Nanobody variants against the flagellar protein FliS

The target is FliS from Alphaproteobacteria: MFSDLLKIVVDGGYAVRAYEDCARRARSRIPSEPQNAAALLLISYAAQRFVDAYDDQPLPVDEANDELTRFSSMLGTLDESLASGDPEKELSGLNSVAARIFEAVNA

The starting binder is a nanobody (VHH): QWQLVESGGGLVQAGGSLRLSCTASGRTLDVIFDGWYRQTAGNEREWVAFITSEGTLFYADSVKGRFTISRDNAKNTVYLQMNSLKPEDTAVYYCARYPKFTEDRDEKRYWGQGTPVTVSS

The two are predicted to dock like this:
């Protein structure tokens, strides 16, 4: 469901631009996938936050590795939750990821 | 130096099952994730499944519910359990390993040699 978005980042290495491309792709899917819109918006927001933090800045290797681990974990949570077909699991996954993003922004 | 070696491919009838293995030999690297790809002649490799270092699983929509990826760290081995096989699953299956980036090496995705799977109708 969201593996193509992760593939954009993996194929682009740890580059900040790869996350920007991923955010754009996630947003571009929303009109054709309204059932996934909340997840796609969260994915776009998480990627864009990393872009904003490191735009025009050197990206240390350890920060690139940490973000890829964090980003892939969030995508996995959303992919499993939305694929479950269970509305309670879907809502829990969305809220869990949103809370994690909120914590990262306000830390 | 180390290698990835796939095994477990073969010929199977539709509806059947196969279990593929991918064993890494040599030193262990810190990995971001391990994965499986497949390729038919004249096409690019298609992503099938991967498992992150934290155990998060991803599947292509075409295999979700039929294939299961797993990892045994003690054996340095990644598995792909393929159930309810269809003729369109016929391909050469490759495992891939994605190590963490380091300053001292070019990023590389490490590939195995491939194991052919044929699903007859």
């Amino acid at each position: 469901m969201f593996s193509d978005l992760l593939k954009i980042v993996v194929d682009g290495g740890y580059a900040v631009r790869a996350y920007e491309d991923c955010a754009r792709r996630a947003r571009s899917r929303i009109p054709s996938e309204p059932q996934n819109a909340a997840a796609l918006l969260l994915i776009s927001y998480a990627a864009q936050r990393f872009v904003d933090a490191y735009d025009d800045q050197p990206l240390p290797v350890d920060e690139a590795n940490d973000e890829l681990t964090r980003f892939s974990s969030m995508l996995g949570t959303l992919d499993e939750s939305l694929a479950s077909g269970d509305p309670e699991k879907e809502l829990s996954g969305l809220n869990s990821v949103a809370a994690r993003i909120f914590e990262a922004v306000n830390a | 130096q180390w290698q990835l070696v796939e095994s477990g491919g073969g010929l199977v009838q539709a509806g059947g099952s196969l279990r593929l293995s991918c064993t890494a030999s040599g030193r262990t690297l810190d990995v971001i994730f391990d994965g499986w790809y497949r390729q038919t002649a004249g096409n690019e490799r298609e992503w099938v499944a991967f498992i992150t270092s934290e155990g998060t699983l991803f599947y292509a929509d075409s295999v979700k519910g039929r294939f299961t990826i797993s990892r045994d760290n003690a054996k340095n081995t990644v598995y792909l359990q393929m159930n309810s096989l269809k003729p369109e699953d016929t391909a050469v299956y490759y495992c891939a390993r994605y190590p963490k980036f380091t300053e001292d090496r070019d990023e590389k995705r490490y590939w195995g040699q491939g194991t052919p799977v044929t699903v007859s109708s």

The site is largely helical and draws on two stretches of the target, one including Ser3, Leu6, Val10 and the loop residue Tyr14, the other Asn65, Leu68, Leu75 and Gly76. The nanobody meets it with its three binding loops (CDR1 to CDR3) and part of its framework. Numbering is sequential along each chain and follows no antibody scheme. All structures and binding effects here are computed and would need testing by experiment. Each variant is made from, and compared with, the best design so far, called the working design.

1. With E103P and E107Y introduced, predicted affinity falls. These CDR3 glutamates only graze target Val61 and Gly13, respectively, and the variant cannot be placed reliably on the target. Proline may restrict the loop's shape, but the contacts do not explain the loss.

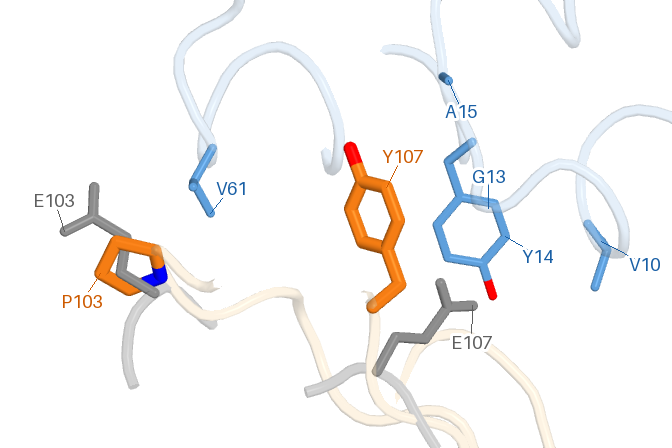
E107Y and E103P near target Gly13, Tyr14 and Val61, with old side chains gray, new ones orange and target residues blue. Each close-up shows one of several predicted models, with close polar atoms joined by dashes; some don't hold up in repeat predictions, and the text doesn't count them.

2. Compared with the working design, E54N with R109K is predicted to bind more weakly. Glu54 in CDR2 rests against target Thr69, and Arg109 in CDR3 forms a salt bridge with target Asp11. The variant has no dependable bound model, so the fate of both contacts is unknown.

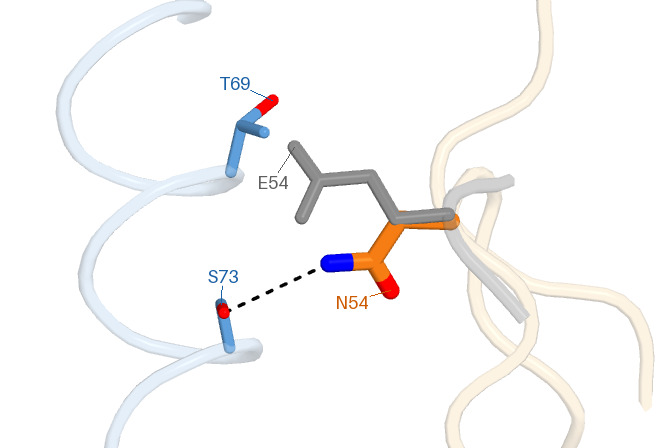
E54N beside target Thr69 and Ser73.

3. I32L and T56N shift predicted binding strongly for the better. In CDR1, Ile32 lies against target Leu68, whereas Leu32, branching one carbon farther out, meets target Tyr14. In CDR2, Thr56 skims target Ser72 and Gly76, while Asn56 settles onto Gly76. Either substitution could improve the fit, and the gain comes despite losing the salt bridge from Arg109 to target Asp11. This becomes the working design.

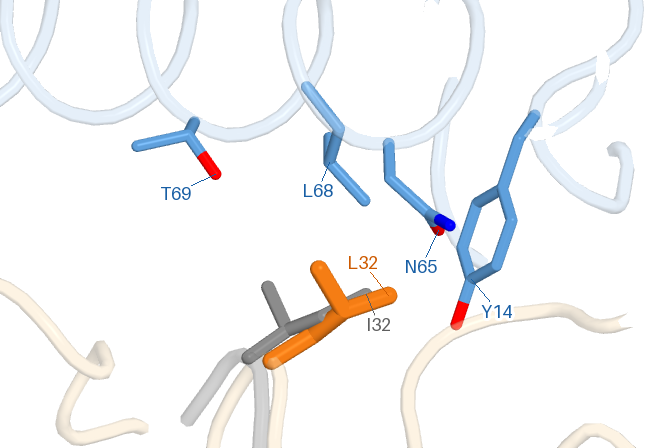
I32L among target Tyr14, Asn65, Leu68 and Thr69.

4. With N56Y and E103Q present, the binder's hold is expected to stay about the same. Tyr56 keeps the contact with target Gly76, adds Ser73 and Glu80, and hydrogen bonds to Thr77. Gln103 only brushes target Val61, where Glu103 packs. The broader contact at position 56 brings no net benefit in this pair, and neither substitution is kept.

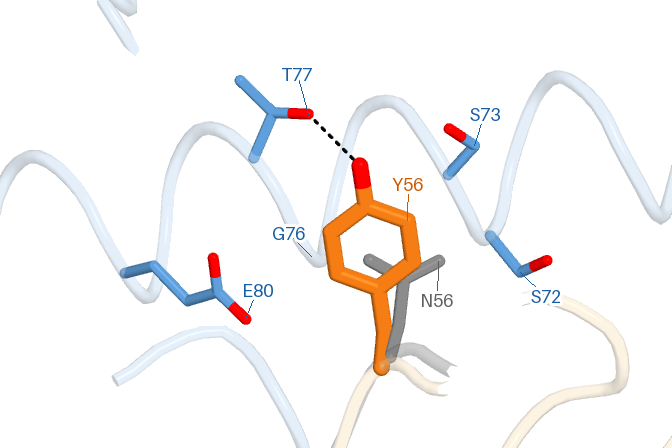
N56Y near target Ser73, Gly76, Thr77 and Glu80.

5. The predicted consequence of F33E and P99L is greatly weakened binding. Phe33 in CDR1 covers target Val10 and Leu68; Glu33 keeps Val10, loses Leu68 and hydrogen bonds to target Tyr14. A charge on this nonpolar patch is probably costly. Position 99 makes no consistent contact either way, though losing proline could loosen CDR3. New packing by binder Phe50 and Tyr98 does not compensate.

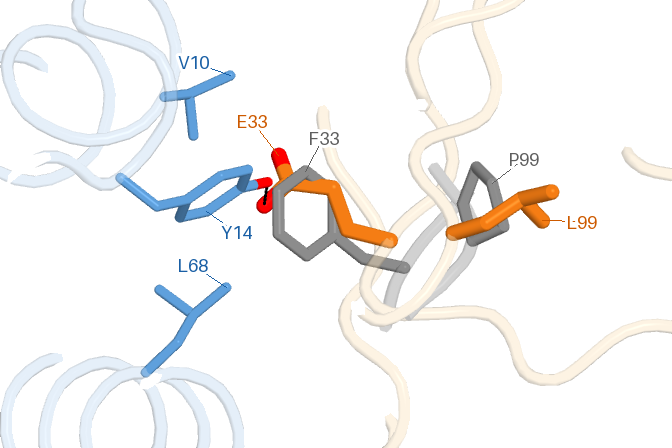
F33E and P99L with target Val10, Tyr14 and Leu68.

6. The Y98W and E103I variant is predicted to associate less readily than the working design. In CDR3, Trp98 retains tyrosine's contact with target Val10 and adds packing and a hydrogen bond to target Tyr14. Ile103 loses the glutamate's contact with target Val61. Either that loss or the bulk of tryptophan could be responsible.

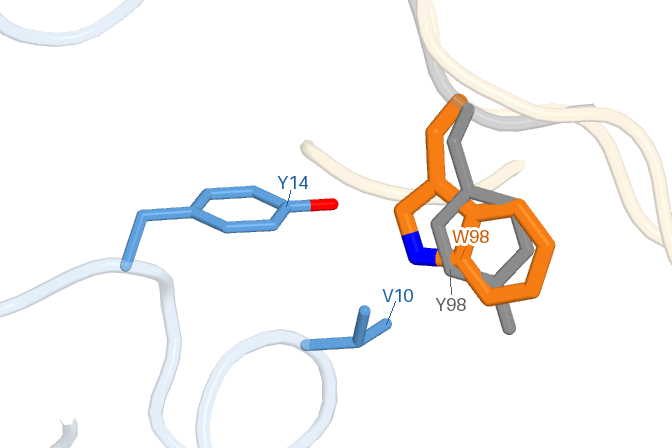
Y98W beside target Val10 and Tyr14.

7. With F33Y and Y59V introduced, computed affinity drops sharply. Tyr33 stays on target Val10 but gives up Leu68, suggesting that a hydroxyl suits this patch poorly. Position 59 in CDR2 only grazes target Ser3 before and after, though valine may still share the blame. Arg109 regains its salt bridge to target Asp11 without rescuing the variant.

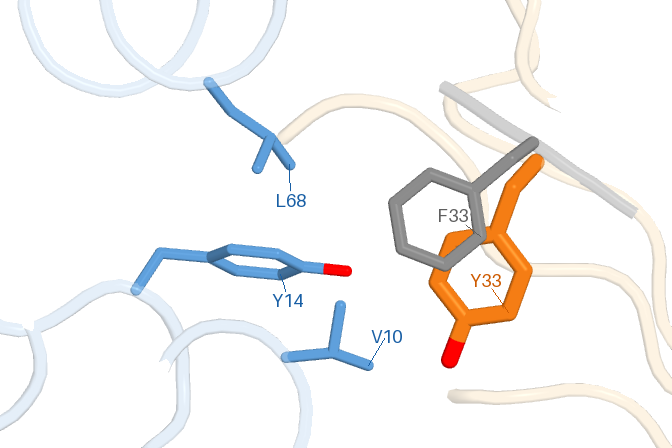
F33Y among target Val10, Tyr14 and Leu68.

8. Against the working design, N56L with E103I gives weaker predicted binding. Leu56 sits on target Ser73 instead of Gly76, Ile103 keeps little contact with target Val61, and binder Glu54 leaves target Thr69, although the Arg109 salt bridge returns. E103I is shared with variant 6, which makes it a suspect, but neither variant isolates it.

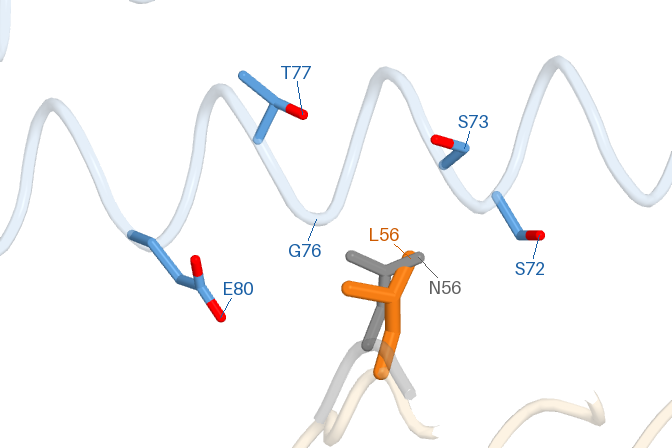
N56L near target Ser72, Ser73 and Gly76.

9. F58Q and Y59I shift predicted binding strongly for the worse. Phe58 in CDR2 spans both stretches of the target, touching Ser3, Leu6, Leu75 and Gly76, whereas Tyr59 hardly reaches Ser3. The variant yields no trustworthy complex, but exchanging that well-packed ring for a polar amide seems the likelier cause.

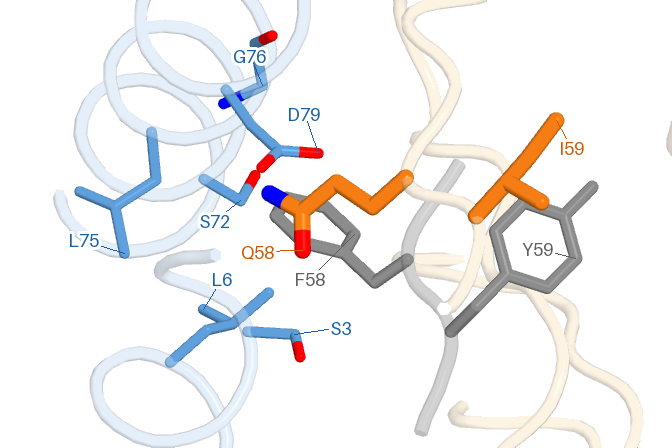
F58Q and Y59I with target Ser3, Leu6, Leu75 and Gly76.

10. With F33L and F101I present, the binder's hold is expected to tighten. Leu33 remains nonpolar but touches target Val10 and Leu68 more lightly than phenylalanine. In CDR3, Ile101 preserves the backbone hydrogen bond to target Asn65 and adds packing against target Tyr14 and Val61. Binder Leu32 and Phe50 gain contacts with target Asn65 and Leu6, respectively, so the smaller side chains may let their neighbors seat better. Both substitutions are carried forward.

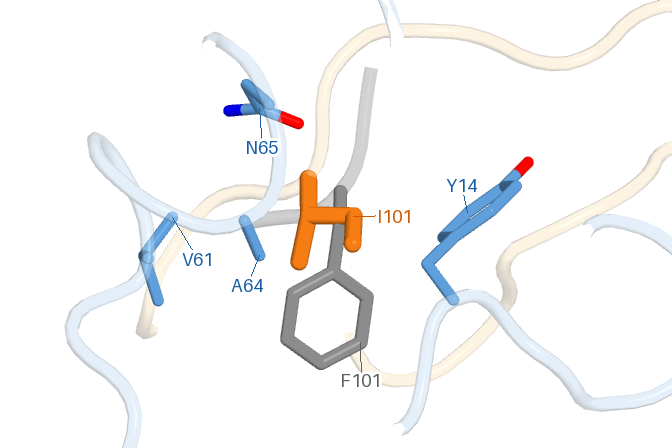
F101I among target Tyr14, Val61, Ala64 and Asn65.

11. The predicted consequence of N56S and Y59F is roughly preserved binding. Ser56 only skims target Ser72 and Gly76, where Asn56 rests on Gly76. Phe59 retains the hydrogen bond that Tyr59 now makes to target Ser3, which uses the binder's backbone and needs no tyrosine hydroxyl. The working design is unchanged.

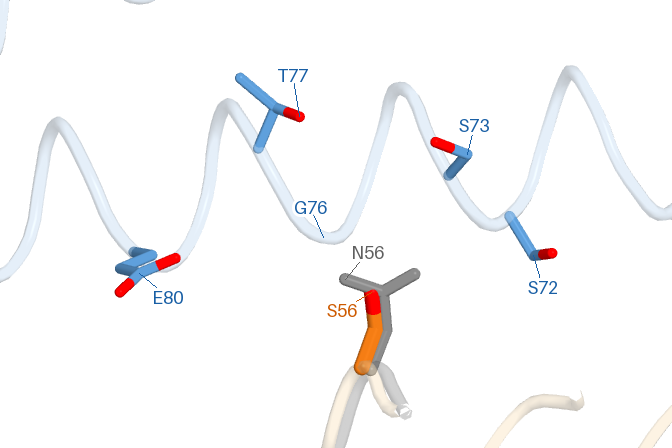
N56S near target Ser72, Ser73 and Gly76.

12. The L57G and Y98F variant is predicted to associate about as readily as the working design. Position 57 in CDR2 is marginal to target Asp79 with either residue. Phe98 lies on target Val10 just as tyrosine does, suggesting that the ring matters more than its hydroxyl. Neither substitution is kept.

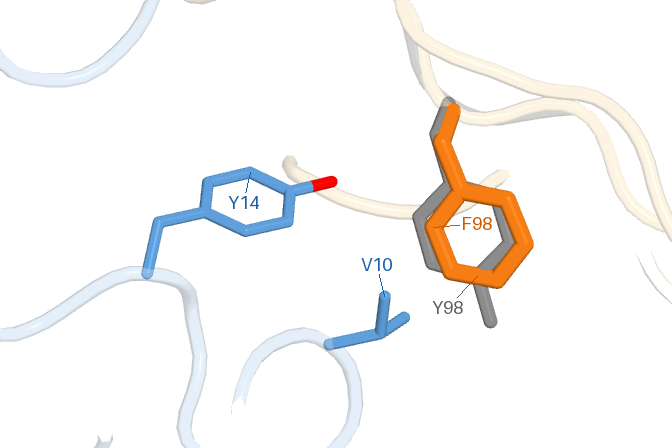
Y98F beside target Val10 and Tyr14.

13. With L32Y and F50I introduced, predicted affinity falls steeply. Tyr32 keeps target Tyr14 and Leu68 but trades Asn65 for packing and a hydrogen bond at Ser72. In CDR2, Ile50 loses the ring's contacts with target Leu6 and Val10, and Tyr59 loses its bond to target Ser3. Crowding at 32 or a gap at 50 could explain the result, which new contacts from binder Arg105 and Arg109 do not offset.

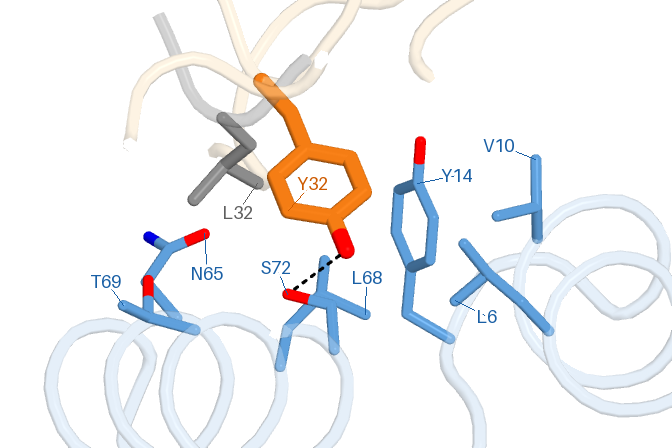
L32Y among target Tyr14, Asn65, Leu68 and Ser72.

14. Y59Q is about equivalent to the working design in predicted binding. The backbone hydrogen bond to target Ser3 gives way to a glancing contact. Because this substitution comes alone, it suggests that neither that bond nor the ring is essential. Tyr59 stays.

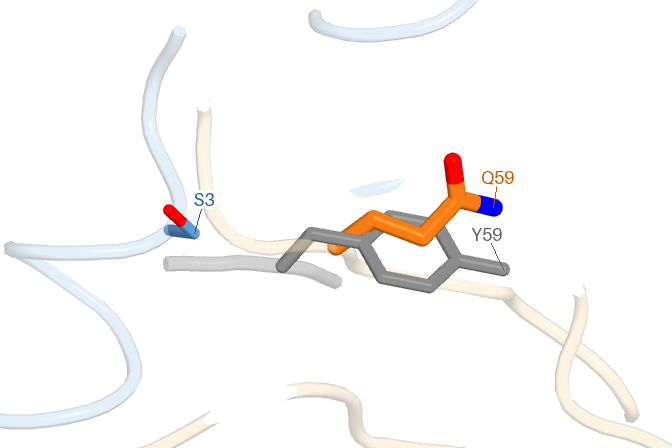
Y59Q beside target Ser3.

15. E103L and K108L leave modelled binding about where it was. Both CDR3 leucines reproduce the old packing, position 103 on target Val61 and position 108 on target Gly13 and Tyr14. These contacts may depend little on charge. The pair is not carried forward.

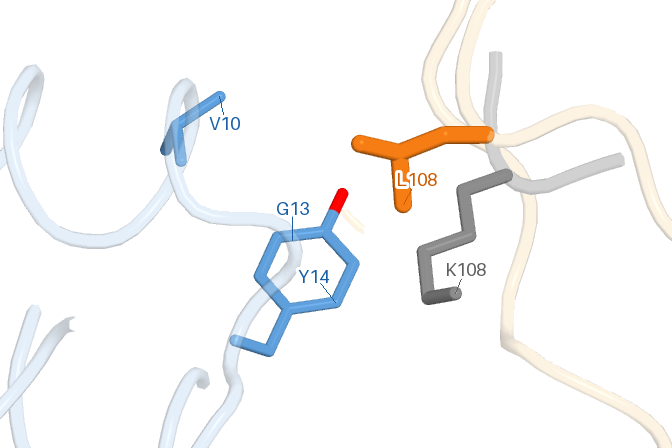
K108L near target Val10, Gly13 and Tyr14.

16. With F58M and K100T present, the binder's hold is expected to loosen greatly. Met58 touches all of the ring's partners plus target Asp79, and Thr100 in CDR3 meets target Asn65 as lysine does. Elsewhere, Phe50 loses target Val10 and Tyr59 its bond to target Ser3, while binder Thr52 and Arg109 gain contacts. Flexible methionine may replace a flat ring poorly, but K100T could also contribute.

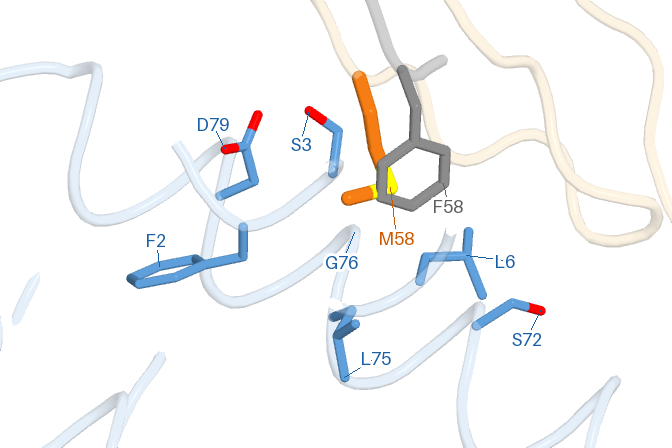
F58M among target Ser3, Leu6, Leu75, Gly76 and Asp79.

17. The predicted consequence of I101T is strengthened binding. Thr101 keeps the backbone hydrogen bond to target Asn65 but sheds isoleucine's packing on target Tyr14 and Val61, while framework Tyr37 gains a hydrogen bond to target Asp11. A smaller, more polar side chain may be easier to accommodate here, allowing the binder to settle elsewhere. This becomes the working design.

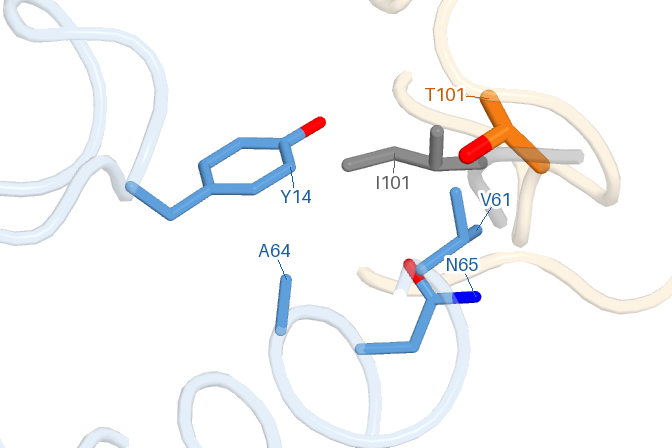
I101T among target Tyr14, Val61, Ala64 and Asn65.

18. The F58H variant is predicted to associate less readily than the working design. His58 keeps target Ser3, Leu6 and Leu75, exchanges Gly76 for Ser72, and hydrogen bonds to Ser3 and the Ser72 backbone. Those bonds apparently do not repay the cost of putting a more polar ring against the target's leucines.

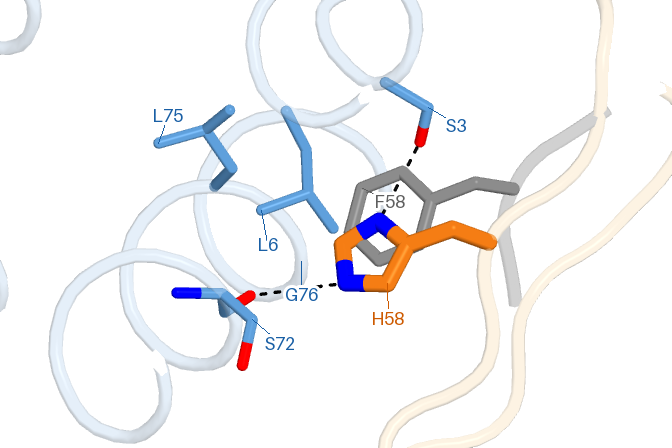
F58H among target Ser3, Leu6, Ser72 and Leu75.

19. With L32F and F58L introduced, computed affinity falls a long way. Leu32 fits among target Tyr14, Asn65 and Leu68, and Phe58 bridges target Leu6 and Leu75, but the variant's contacts cannot be modelled with confidence. Excess bulk at 32 and loss of the ring at 58 would each agree with earlier variants.

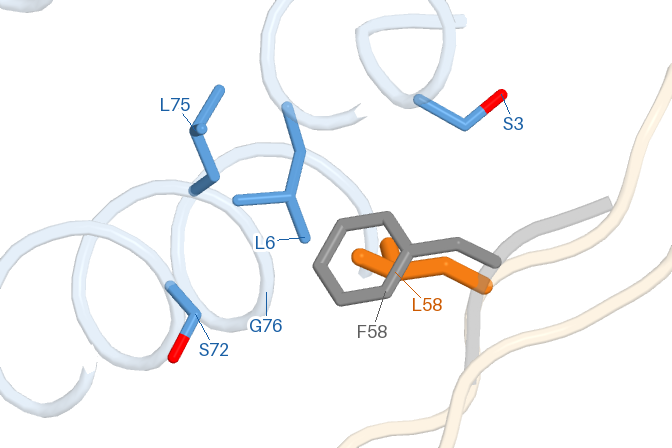
F58L with target Ser3, Leu6, Leu75 and Gly76.

The best design overall is variant 17: QWQLVESGGGLVQAGGSLRLSCTASGRTLDVLLDGWYRQTAGNEREWVAFITSEGNLFYADSVKGRFTISRDNAKNTVYLQMNSLKPEDTAVYYCARYPKTTEDRDEKRYWGQGTPVTVSS

It differs from the start by I32L, F33L, T56N and F101T, is predicted to bind far better, and has a confidently modelled interface.

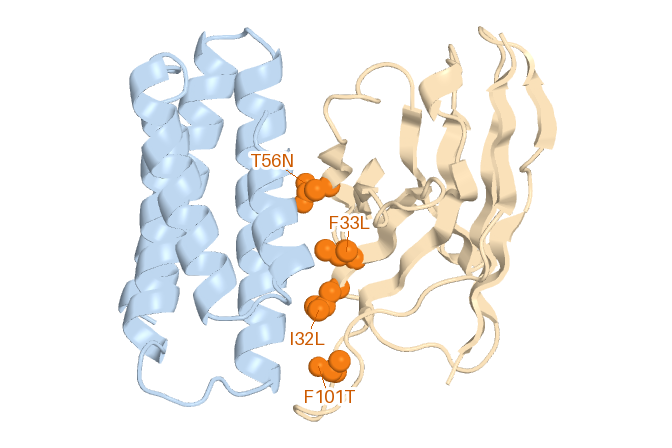
The final complex, with the target pale blue, the binder pale orange and side chains that differ from the start as orange spheres.

For this target, the predictions favor a hydrophobic core with carefully sized side chains. The clearest preference is phenylalanine at binder position 58, against target Ser3, Leu6, Leu75 and Gly76; every variant replacing it ranks lower. Paired substitutions support, less directly, leucine at 32 between target Tyr14 and Leu68, and leucine at 33, phenylalanine at 50 and tyrosine or phenylalanine at 98 around target Val10. At 101 they favor compact threonine, with its backbone bonded to target Asn65. Framework Trp47 and Tyr37 add packing on target Ser3 and Lys7 and a hydrogen bond to Asp11, respectively, while binder positions 56, 57, 59, 103 and 108 tolerate some variation.

The predictions argue against aromatic bulk at 32, charge or a hydroxyl at 33, and giving up phenylalanine at 50 or 58. Extra hydrogen bonds and the Arg109 salt bridge appear repeatedly in lower-ranked variants, so they seem a poor trade for a well-fitted nonpolar core.